Designing a minibinder against a THAP4-like heme-binding beta-barrel protein

The target is a THAP4-like heme-binding beta-barrel domain-containing protein from unclassified Burkholderiales.

Target sequence: MHRSPASKLSALPFLLAWALPLPGHSAGPPDGAALMQAQRQAIAPLAFLDGTWRGPARLFLPGGQSLAMTQTERVGPFLDGTLRLIEGRGHAPDGTVKFNAFAVVSFDPEEKKYRFRSHAQGHQGDFAFELKPDGFVWRVPAGPATIRYTATVKDGVWDEVGERLVEGQAPQRIFEMRLERLGSTPWPVEGAVGPR

Starting binder sequence: MKESAKDFVKLLKKFMKWFLDDEDYEEFDEIVDEVEEEVDDDADAEDMLDALENDEDFRNFFKKKEGLALMTIIMIGYMKILASLLDQ

A model of the two together, with the target as the first chain:
């Protein structure tokens, strides 16, 4: 006869306990608190982006020319940690802001997918977004091409490369930036208006 | 047009050709040519870009397909940087 499983079940239930439902819990639709908890858990790993950032960026043109600019970013949590807010600015050499975008990273707990909603230039749209251990990837459709932006964020440095992708061709760099973290100034939750 | 506006148009068309198929590029090229004919003799690159952004056919070009509409979020910013540098 095999040994009683009881002597080994404590390790197995510990490894599987997260997957098992609790006794007495209703199987009805998830309530708002459970949805927000799932969102907070999915968004928390984006904390590596928090802060203010500045550094050089370049746009590459066909024929070998490139344009230099300064990029700035600020990133922080919002709405009880269920969102990450990202504001980016592209600065011309004279310092004027020529590009300003605001984006929200959120998580859909039903589809188990991130969403990257961006607003800029009077337009708005959702971009494909994939979280990575030390960065992220986002994609912009561009006619027959796709632009893939790949970010690596480590040791206070935000490196990002944008590539034009066309089926059957090698990736072609169109954008790069290397930002340094200036500080950890998150969006102030304490600035919320109180009842008094 | 000033020389910076002529350079802007050349570089804009070259850049957009990277992202447009032949049919869409021909339409884009025609829209830009029509706006170019309407700008003042002393227009600079930023004036040319302003004229394009105020042109209904130019704005509608980017709305025709979902991919082009999403691309606008990025490309107009790049166009503004390009125009600013050419006018320096």
């Amino acid at each position: 006869m095999h040994r009683s499983p009881a002597s080994k079940l404590s390790a197995l239930p510990f490894l599987l306990a997260w997957a098992l439902p609790l006794p007495g819990h209703s199987a009805g639709p998830p309530d708002g608190a459970a949805l927000m908890q799932a969102q907070r858990q999915a968004i928390a790993p984006l904390a590596f982006l928090d802060g203010t950032w500045r550094g050089p960026a370049r746009l590459f043109l066909p024929g070998g020319q490139s344009l230099a600019m300064t990029q700035t970013e600020r990133v922080g949590p919002f709405l009880d940690g269920t969102l990450r807010l990202i504001e980016g600015r592209g600065h011309a050499p004279d310092g004027t802001v020529k590009f300003n975008a605001f984006a929200v990273v959120s998580f859909d707990p039903e589809e188990k997918k991130y969403r990257f909603r961006s607003h800029a230039q009077g337009h708005q749209g959702d971009f494909a977004f994939e979280l990575k251990p030390d960065g992220f990837v986002w994609r912009v459709p561009a006619g027959p091409a796709t632009i893939r932006y790949t970010a690596t964020v480590k040791d206070g440095v935000w490196d990002e490369v944008g590539e034009r992708l066309v089926e059957g061709q090698a990736p072609q760099r169109i954008f790069e930036m290397r930002l340094e973290r200036l500080g950890s100034t998150p969006w102030p939750v304490e600035g919320a208006v109180g009842p008094r | 047009m000033k020389e910076s506006a002529k350079d802007f148009v050349k570089l804009l068309k070259k850049f957009m050709k990277w992202f447009l198929d032949d049919e869409d590029y021909e339409e884009f090229d025609e829209i830009v040519d029509e706006v170019e004919e309407e700008v003042d003799d002393d227009a600079d690159a930023e004036d040319m870009l302003d004229a394009l952004e105020n042109d209904e056919d130019f704005r509608n070009f980017f709305k025709k397909k979902e991919g082009l509409a999403l691309m606008t979020i990025i490309m107009i910013g790049y166009m503004k940087i390009l125009a600013s540098l050419l006018d320096q």

All structures and binding outcomes described here are computed predictions, not measurements.

What happens with I to F at position 73 and I to K at position 76, both in the binder's fifth helix? I73 rests against the target's H123, Q124 and F127, and I76 against its Q121. The pair is predicted to be highly damaging, so the starting design remains the best design so far. F73 shifts to the target's S118, A120 and Q121, while K76 stays on Q121. The binder's Y78 loses its hydrogen bond to the target's Y149, suggesting that the added bulk or charge displaces the helix.

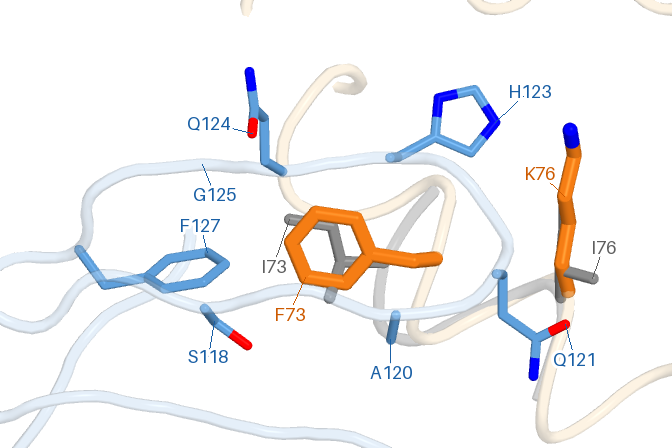
I to F at position 73 and I to K at position 76, with old side chains gray, new ones orange and target residues, including Q121, H123 and F127, blue. Here and below, any dashes link polar atoms that lie close in one sampled model; the text follows the consensus of the predictions, so the two can differ.

How about F to P at position 15, in the first helix, with Y to W at position 78? F15 touches the target's L59 and L61, and Y78 meets its L59 and F175 while bonding to Y149. The prediction is severely damaging, and both mutations are dropped. The variant cannot be placed reliably on the target. Proline may break the helix, or tryptophan may not fit.

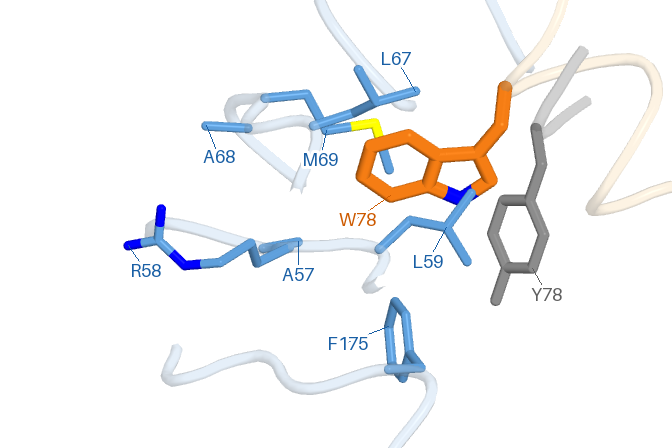
Y to W at position 78, near the target's L59, M69 and F175.

In the fifth helix, M71 lies against the target's A142, and I74 against its W138 and V140. What comes of M to L at position 71 with I to V at position 74? This variant is predicted to be advantageous and becomes the best design so far. L71 keeps the contact with A142, and V74 the one with W138. No new contact explains the gain, though more compact side chains may settle more easily here.

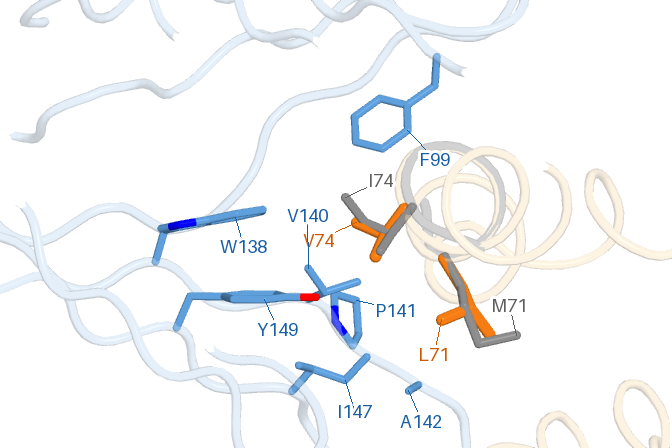
M to L at position 71 and I to V at position 74, by the target's W138, V140 and A142.

What of L to K at position 70 and K to R at position 80, along the same helix? L70 contacts the target's G125, F127 and P141, while K80 leans on its K98 and hydrogen-bonds to Q121. The predicted effect is advantageous, and both mutations are carried forward. K70 still touches F127 and P141 and adds a hydrogen bond to the backbone of the target's D126. R80 keeps only the K98 contact. Lysine may suit position 70 by pairing a greasy stem with a polar tip, but either mutation could be responsible.

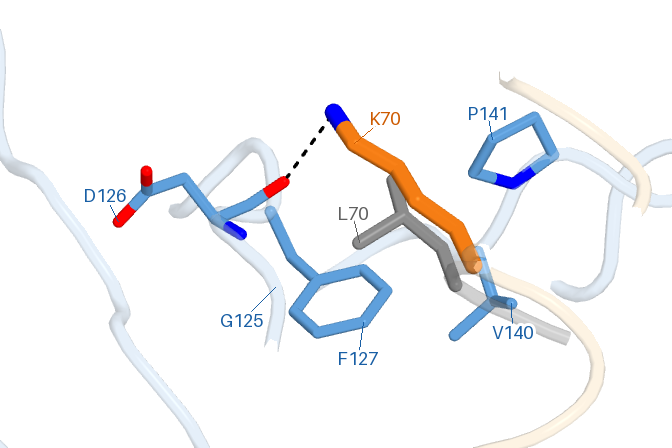
L to K at position 70, with the target's D126, F127 and P141.

Y78 sits against the target's L59 and F175 and bonds to Y149, while R80 lies along its K98. How does Y to F at position 78 fare with R to H at position 80? It is predicted to be very damaging, and neither is kept. F78, lacking the hydroxyl, moves to the target's L61, and H80 bonds to its Q121. The binder's K70 and T72 lose hydrogen bonds to the target's D126 and H123, so the whole helix may sit differently.

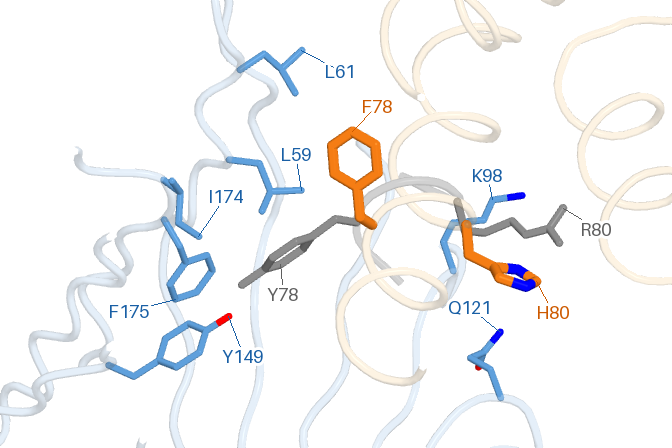
Y to F at position 78 and R to H at position 80, among the target's L59, K98, Q121 and Y149.

What follows from L to M at position 11, in the first helix, and R to G at position 80? L11 touches the target's L61, and R80 its K98. The combination is predicted to be strongly damaging and is set aside. M11 only grazes the target's L61 and Q65, and G80 hardly reaches K98. Both contacts thin out, and glycine may also loosen the helix.

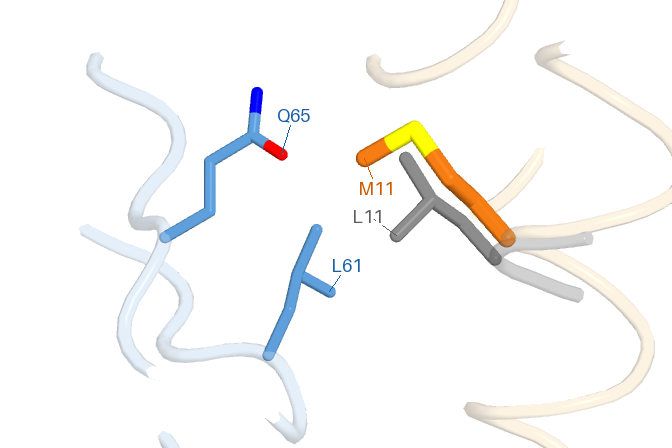
L to M at position 11, beside the target's L61 and Q65.

The binder's D21, in a loop, touches the target's P144, and K70 bonds to its D126 while resting on F127 and P141. What do D to S at position 21 and K to P at position 70 do? They are predicted to be tolerated, with little difference either way, and the best design so far stands. S21 makes no lasting contact, and P70 keeps F127 and P141 without the bond. A new backbone hydrogen bond between the binder's G67 and the target's G143 may compensate, and proline is often accepted near the start of a helix.

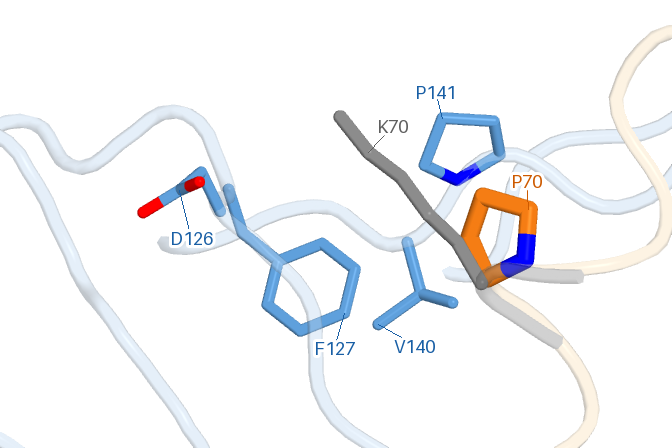
K to P at position 70, next to the target's D126, F127 and P141.

How would F to I at position 19 and D to M at position 21 turn out? F19, in the first helix, contacts the target's A142, I147 and R164, and D21 its P144. The variant is predicted to be damaging and is not adopted. M21 stays on P144. I19 touches the target's I174 and bonds through its backbone to R164, but leaves A142 and I147, perhaps because it lacks the ring's reach.

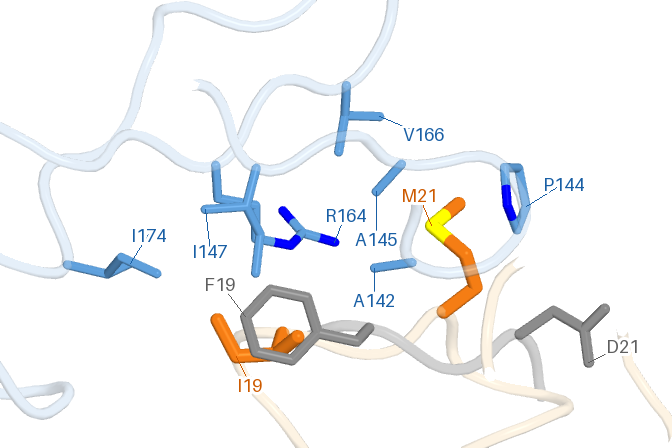
F to I at position 19 and D to M at position 21, with the target's P144, I147, R164 and I174.

F15 covers the target's L59, L61 and P62, and I81, in the fifth helix, meets its M69 and K98. What about F to N at position 15 with I to E at position 81? Predicted to be severely damaging, the pair is discarded. No dependable bound arrangement emerges, but polar side chains are plausibly poor partners for these largely greasy surfaces.

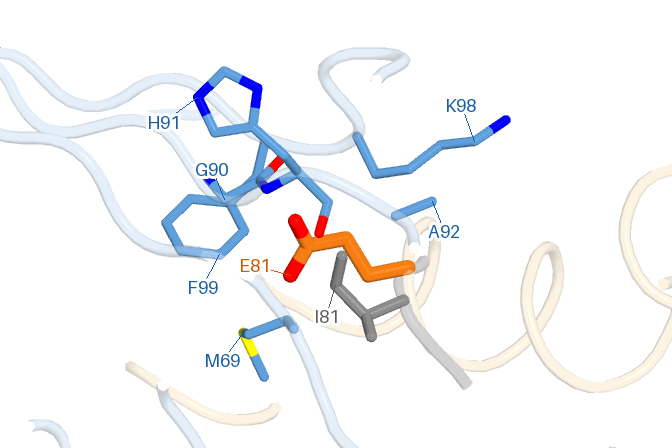
I to E at position 81, laid onto the earlier design's pose near the target's M69 and K98.

What happens with G to I at position 67 and L to I at position 85, at opposite ends of the fifth helix? G67 just brushes the target's P141, and L85 rests on its L67 and P93. The result is predicted to be highly damaging, so neither stays. I67 contacts the target's P141 and A142, I85 keeps the same partners, and the binder's T72 loses its bond to the target's H123. These modest changes do not readily explain so large a setback.

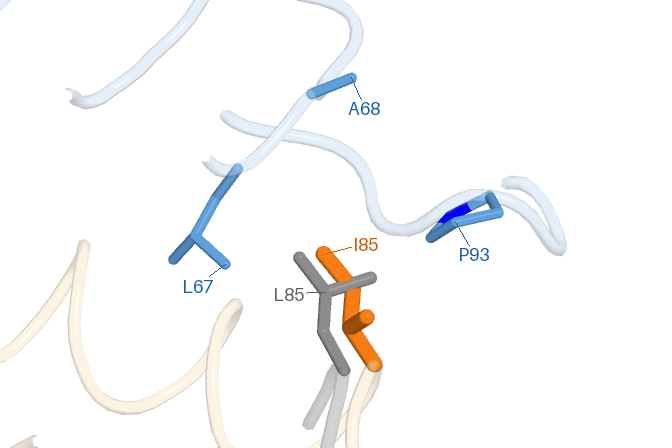
L to I at position 85, by the target's L67 and P93.

And G to D at position 67 with I to V at position 73? G67 scarcely meets the target's P141, while I73 lies on its H123, Q124 and F127. These mutations are predicted to be advantageous, and both enter the best design so far. D67 rests on P141, and V73 keeps the old partners and adds the target's S118. The binder's I76 reaches H123 too, although K70 and L71 ease away from the target's P141 and A142. The smaller valine may let the helix sit closer, and aspartate often stabilizes the start of a helix, but their contributions cannot be separated.

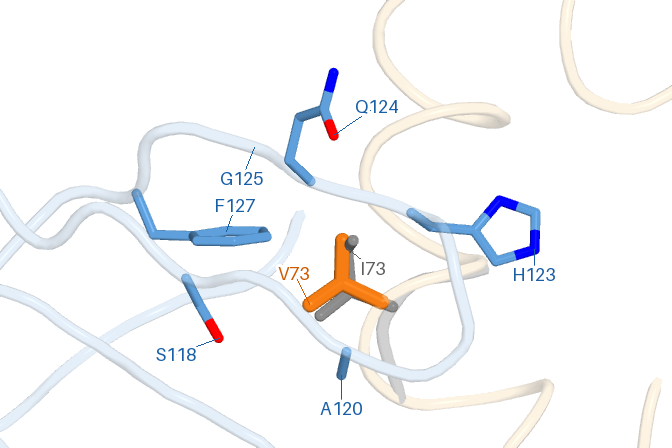
I to V at position 73, among the target's S118, H123, Q124 and F127.

D21 now only skims the target's P144, while Y78 still engages its L59, F175 and Y149. What results from D to E at position 21 and Y to H at position 78? The predicted effect is damaging, and the variant is left behind. E21 contacts the target's G143 and P144, but H78 retains only L59. Histidine is probably too short to stand in for tyrosine.

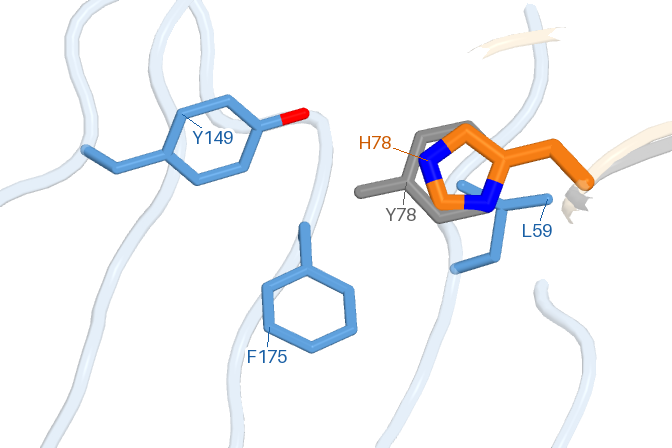
Y to H at position 78, with the target's L59, Y149 and F175.

How does the binder take F to W at position 19 and L to V at position 71? F19 sits among the target's A142, I147, R164 and I174, and L71 lightly touches its V140, P141, A142 and I147. The pair is predicted to be very damaging and is dropped. W19 adds the target's A145, and V71 settles on V140 and A142, yet the binder's F15 loses the target's L59, L61 and P62. The larger ring may lever the first helix out of place.

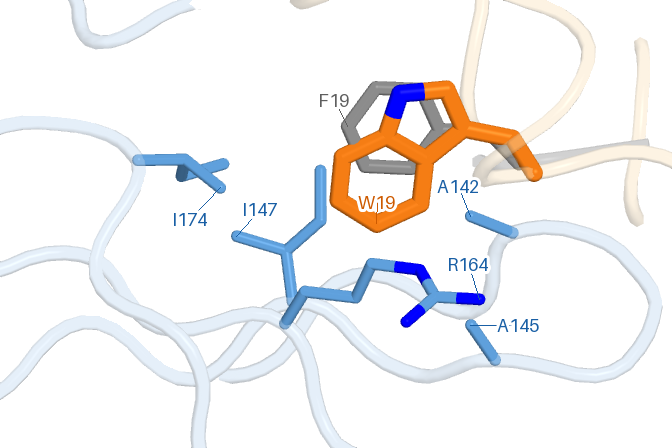
F to W at position 19, near the target's A142, A145, I147 and R164.

L11 rests on the target's L61, and Y78 spans its L59, F175 and Y149. What if the mutations are L to D at position 11 and Y to Q at position 78? They are predicted to be strongly damaging and go no further. D11 still touches L61, but Q78 holds only L59, losing the hydrogen bond. A charge against leucine and the loss of the aromatic ring could both be costly.

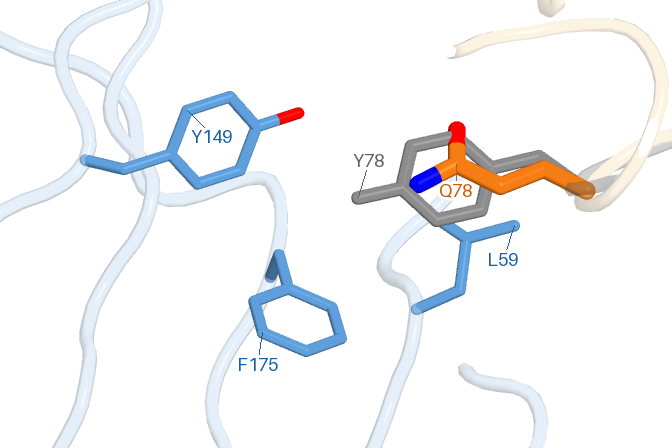
Y to Q at position 78, beside the target's L59, Y149 and F175.

What about D to S at position 21 with E to L at position 46? D21 grazes the target's P144, and E46, in the third helix, forms a salt bridge with its K98. This variant is predicted to be damaging and is not kept. S21 touches P144, while L46 finds no stable partner. Since serine at 21 appears in the earlier tolerated pair, the lost salt bridge is the likelier cause.

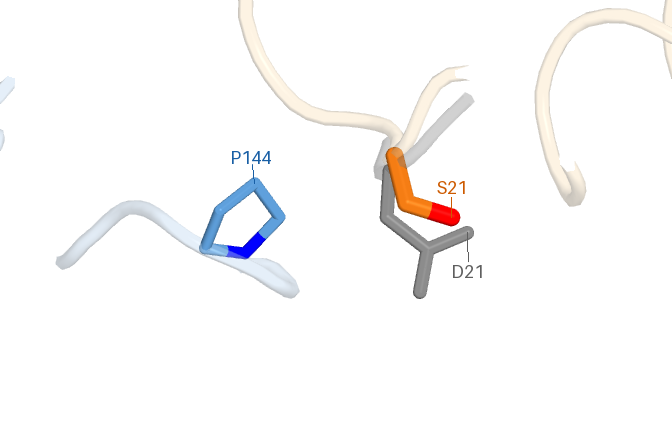
D to S at position 21, next to the target's P144.

W18, in the first helix, contacts the target's F60, L61, P62, R164, Q172 and I174, with a backbone hydrogen bond to R164. L20, in the following loop, brushes the target's P144. How do W to Y at position 18 and L to V at position 20 fare? The prediction is severely damaging, and both are rejected. V20 remains at the margin. Y18 gains a hydrogen bond to Q172 but gives up F60 and L61, suggesting that tryptophan's breadth matters more than the extra bond.

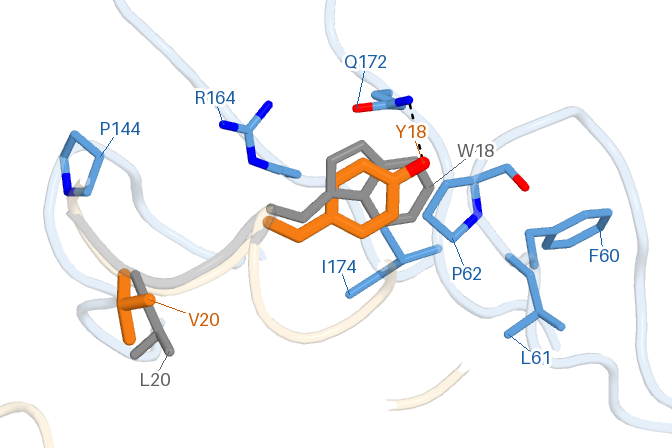
W to Y at position 18 and L to V at position 20, with the target's F60, L61, P144 and Q172.

What comes of K to L at position 14 and K to F at position 70? K14, in the first helix, touches the target's P62, while K70 bonds to its D126 and rests on F127. The pair is predicted to be highly damaging and is set aside. L14 stays on P62. F70 loses the bond, keeps F127 and reaches the target's S118, which the binder's V73 gives up. The tolerated proline variant also lacks that bond, so crowding by the ring, or the change at 14, may matter more.

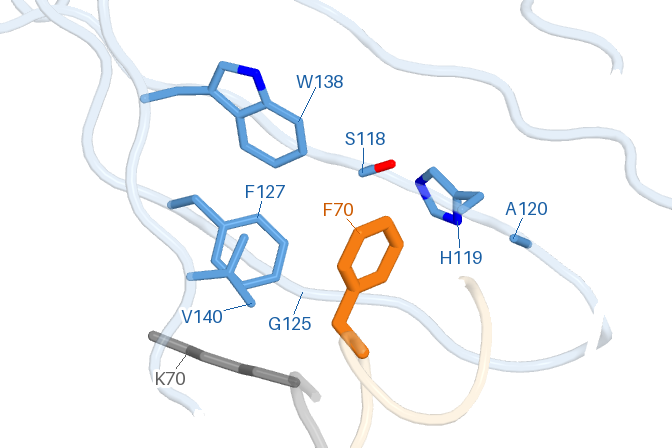
K to F at position 70, by the target's S118 and F127.

In the fifth helix, I76 lies on the target's Q121 and H123, and G77 barely reaches its F99 and Q121. What do I to S at position 76 and G to W at position 77 bring? The outcome is predicted to be very damaging, and neither is retained. S76 keeps only Q121, and W77 contacts the target's M69, F99 and F175. Meanwhile the binder's F15 and W18 lose the target's L61 and F60, and T72 loses its bond to H123, as though the new bulk wedges the proteins apart.

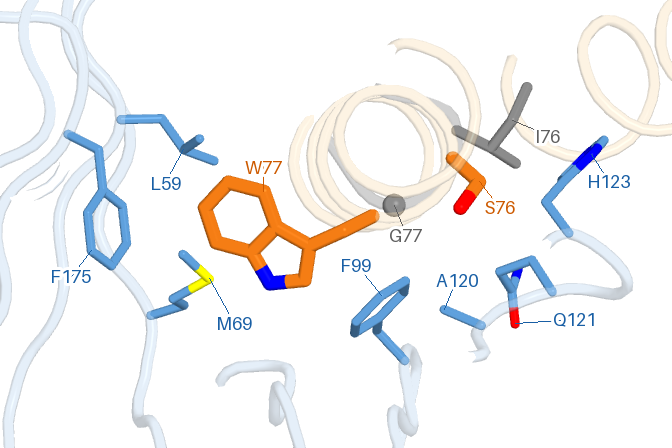
I to S at position 76 and G to W at position 77, among the target's M69, F99, Q121 and F175.

The best design overall carries G to D at position 67, L to K at 70, M to L at 71, I to V at 73, I to V at 74 and K to R at 80. Together these are predicted to be highly advantageous over the start, with a confidently modelled interface.

Final binder sequence: MKESAKDFVKLLKKFMKWFLDDEDYEEFDEIVDEVEEEVDDDADAEDMLDALENDEDFRNFFKKKEDLAKLTVVMIGYMRILASLLDQ

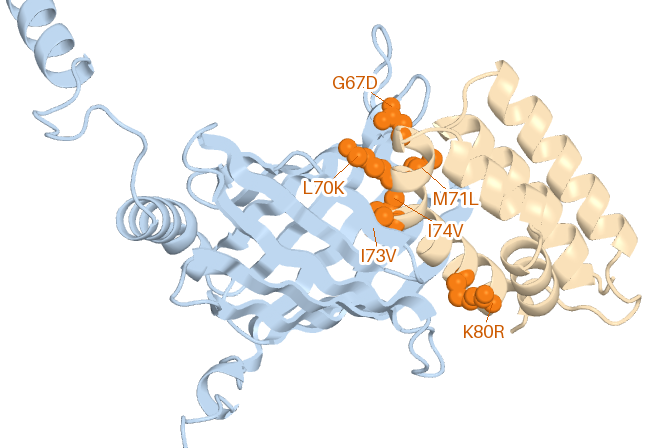
The whole final complex, with the target pale blue, the binder pale orange and side chains that differ from the start as orange spheres.

What, then, does this target want from a binder? The mutations come in pairs, so each lesson about a single position is an inference. In the first helix, the predictions favor L11 and the aromatic F15, W18 and F19, covering the target from L59 to P62 and around I147, R164 and I174. In the fifth helix they favor tyrosine at 78, whose ring meets the target's L59 and F175 and whose hydroxyl bonds to Y149. Around it they favor compact hydrophobic side chains, namely L71, V73, V74, I76, I81 and L85, with glycine at 77.

Among the polar positions, the predictions favor E46 and R80 beside the target's K98, and D67 and K70 at the start of the fifth helix, where proline at 70 also appears acceptable. They argue against bulky rings at 70, 73 or 77, resizing the aromatics at 18, 19 or 78, and polar replacements at 11, 15 or 81. In these models, a new local contact seldom pays when established contacts elsewhere are lost on a wider scale.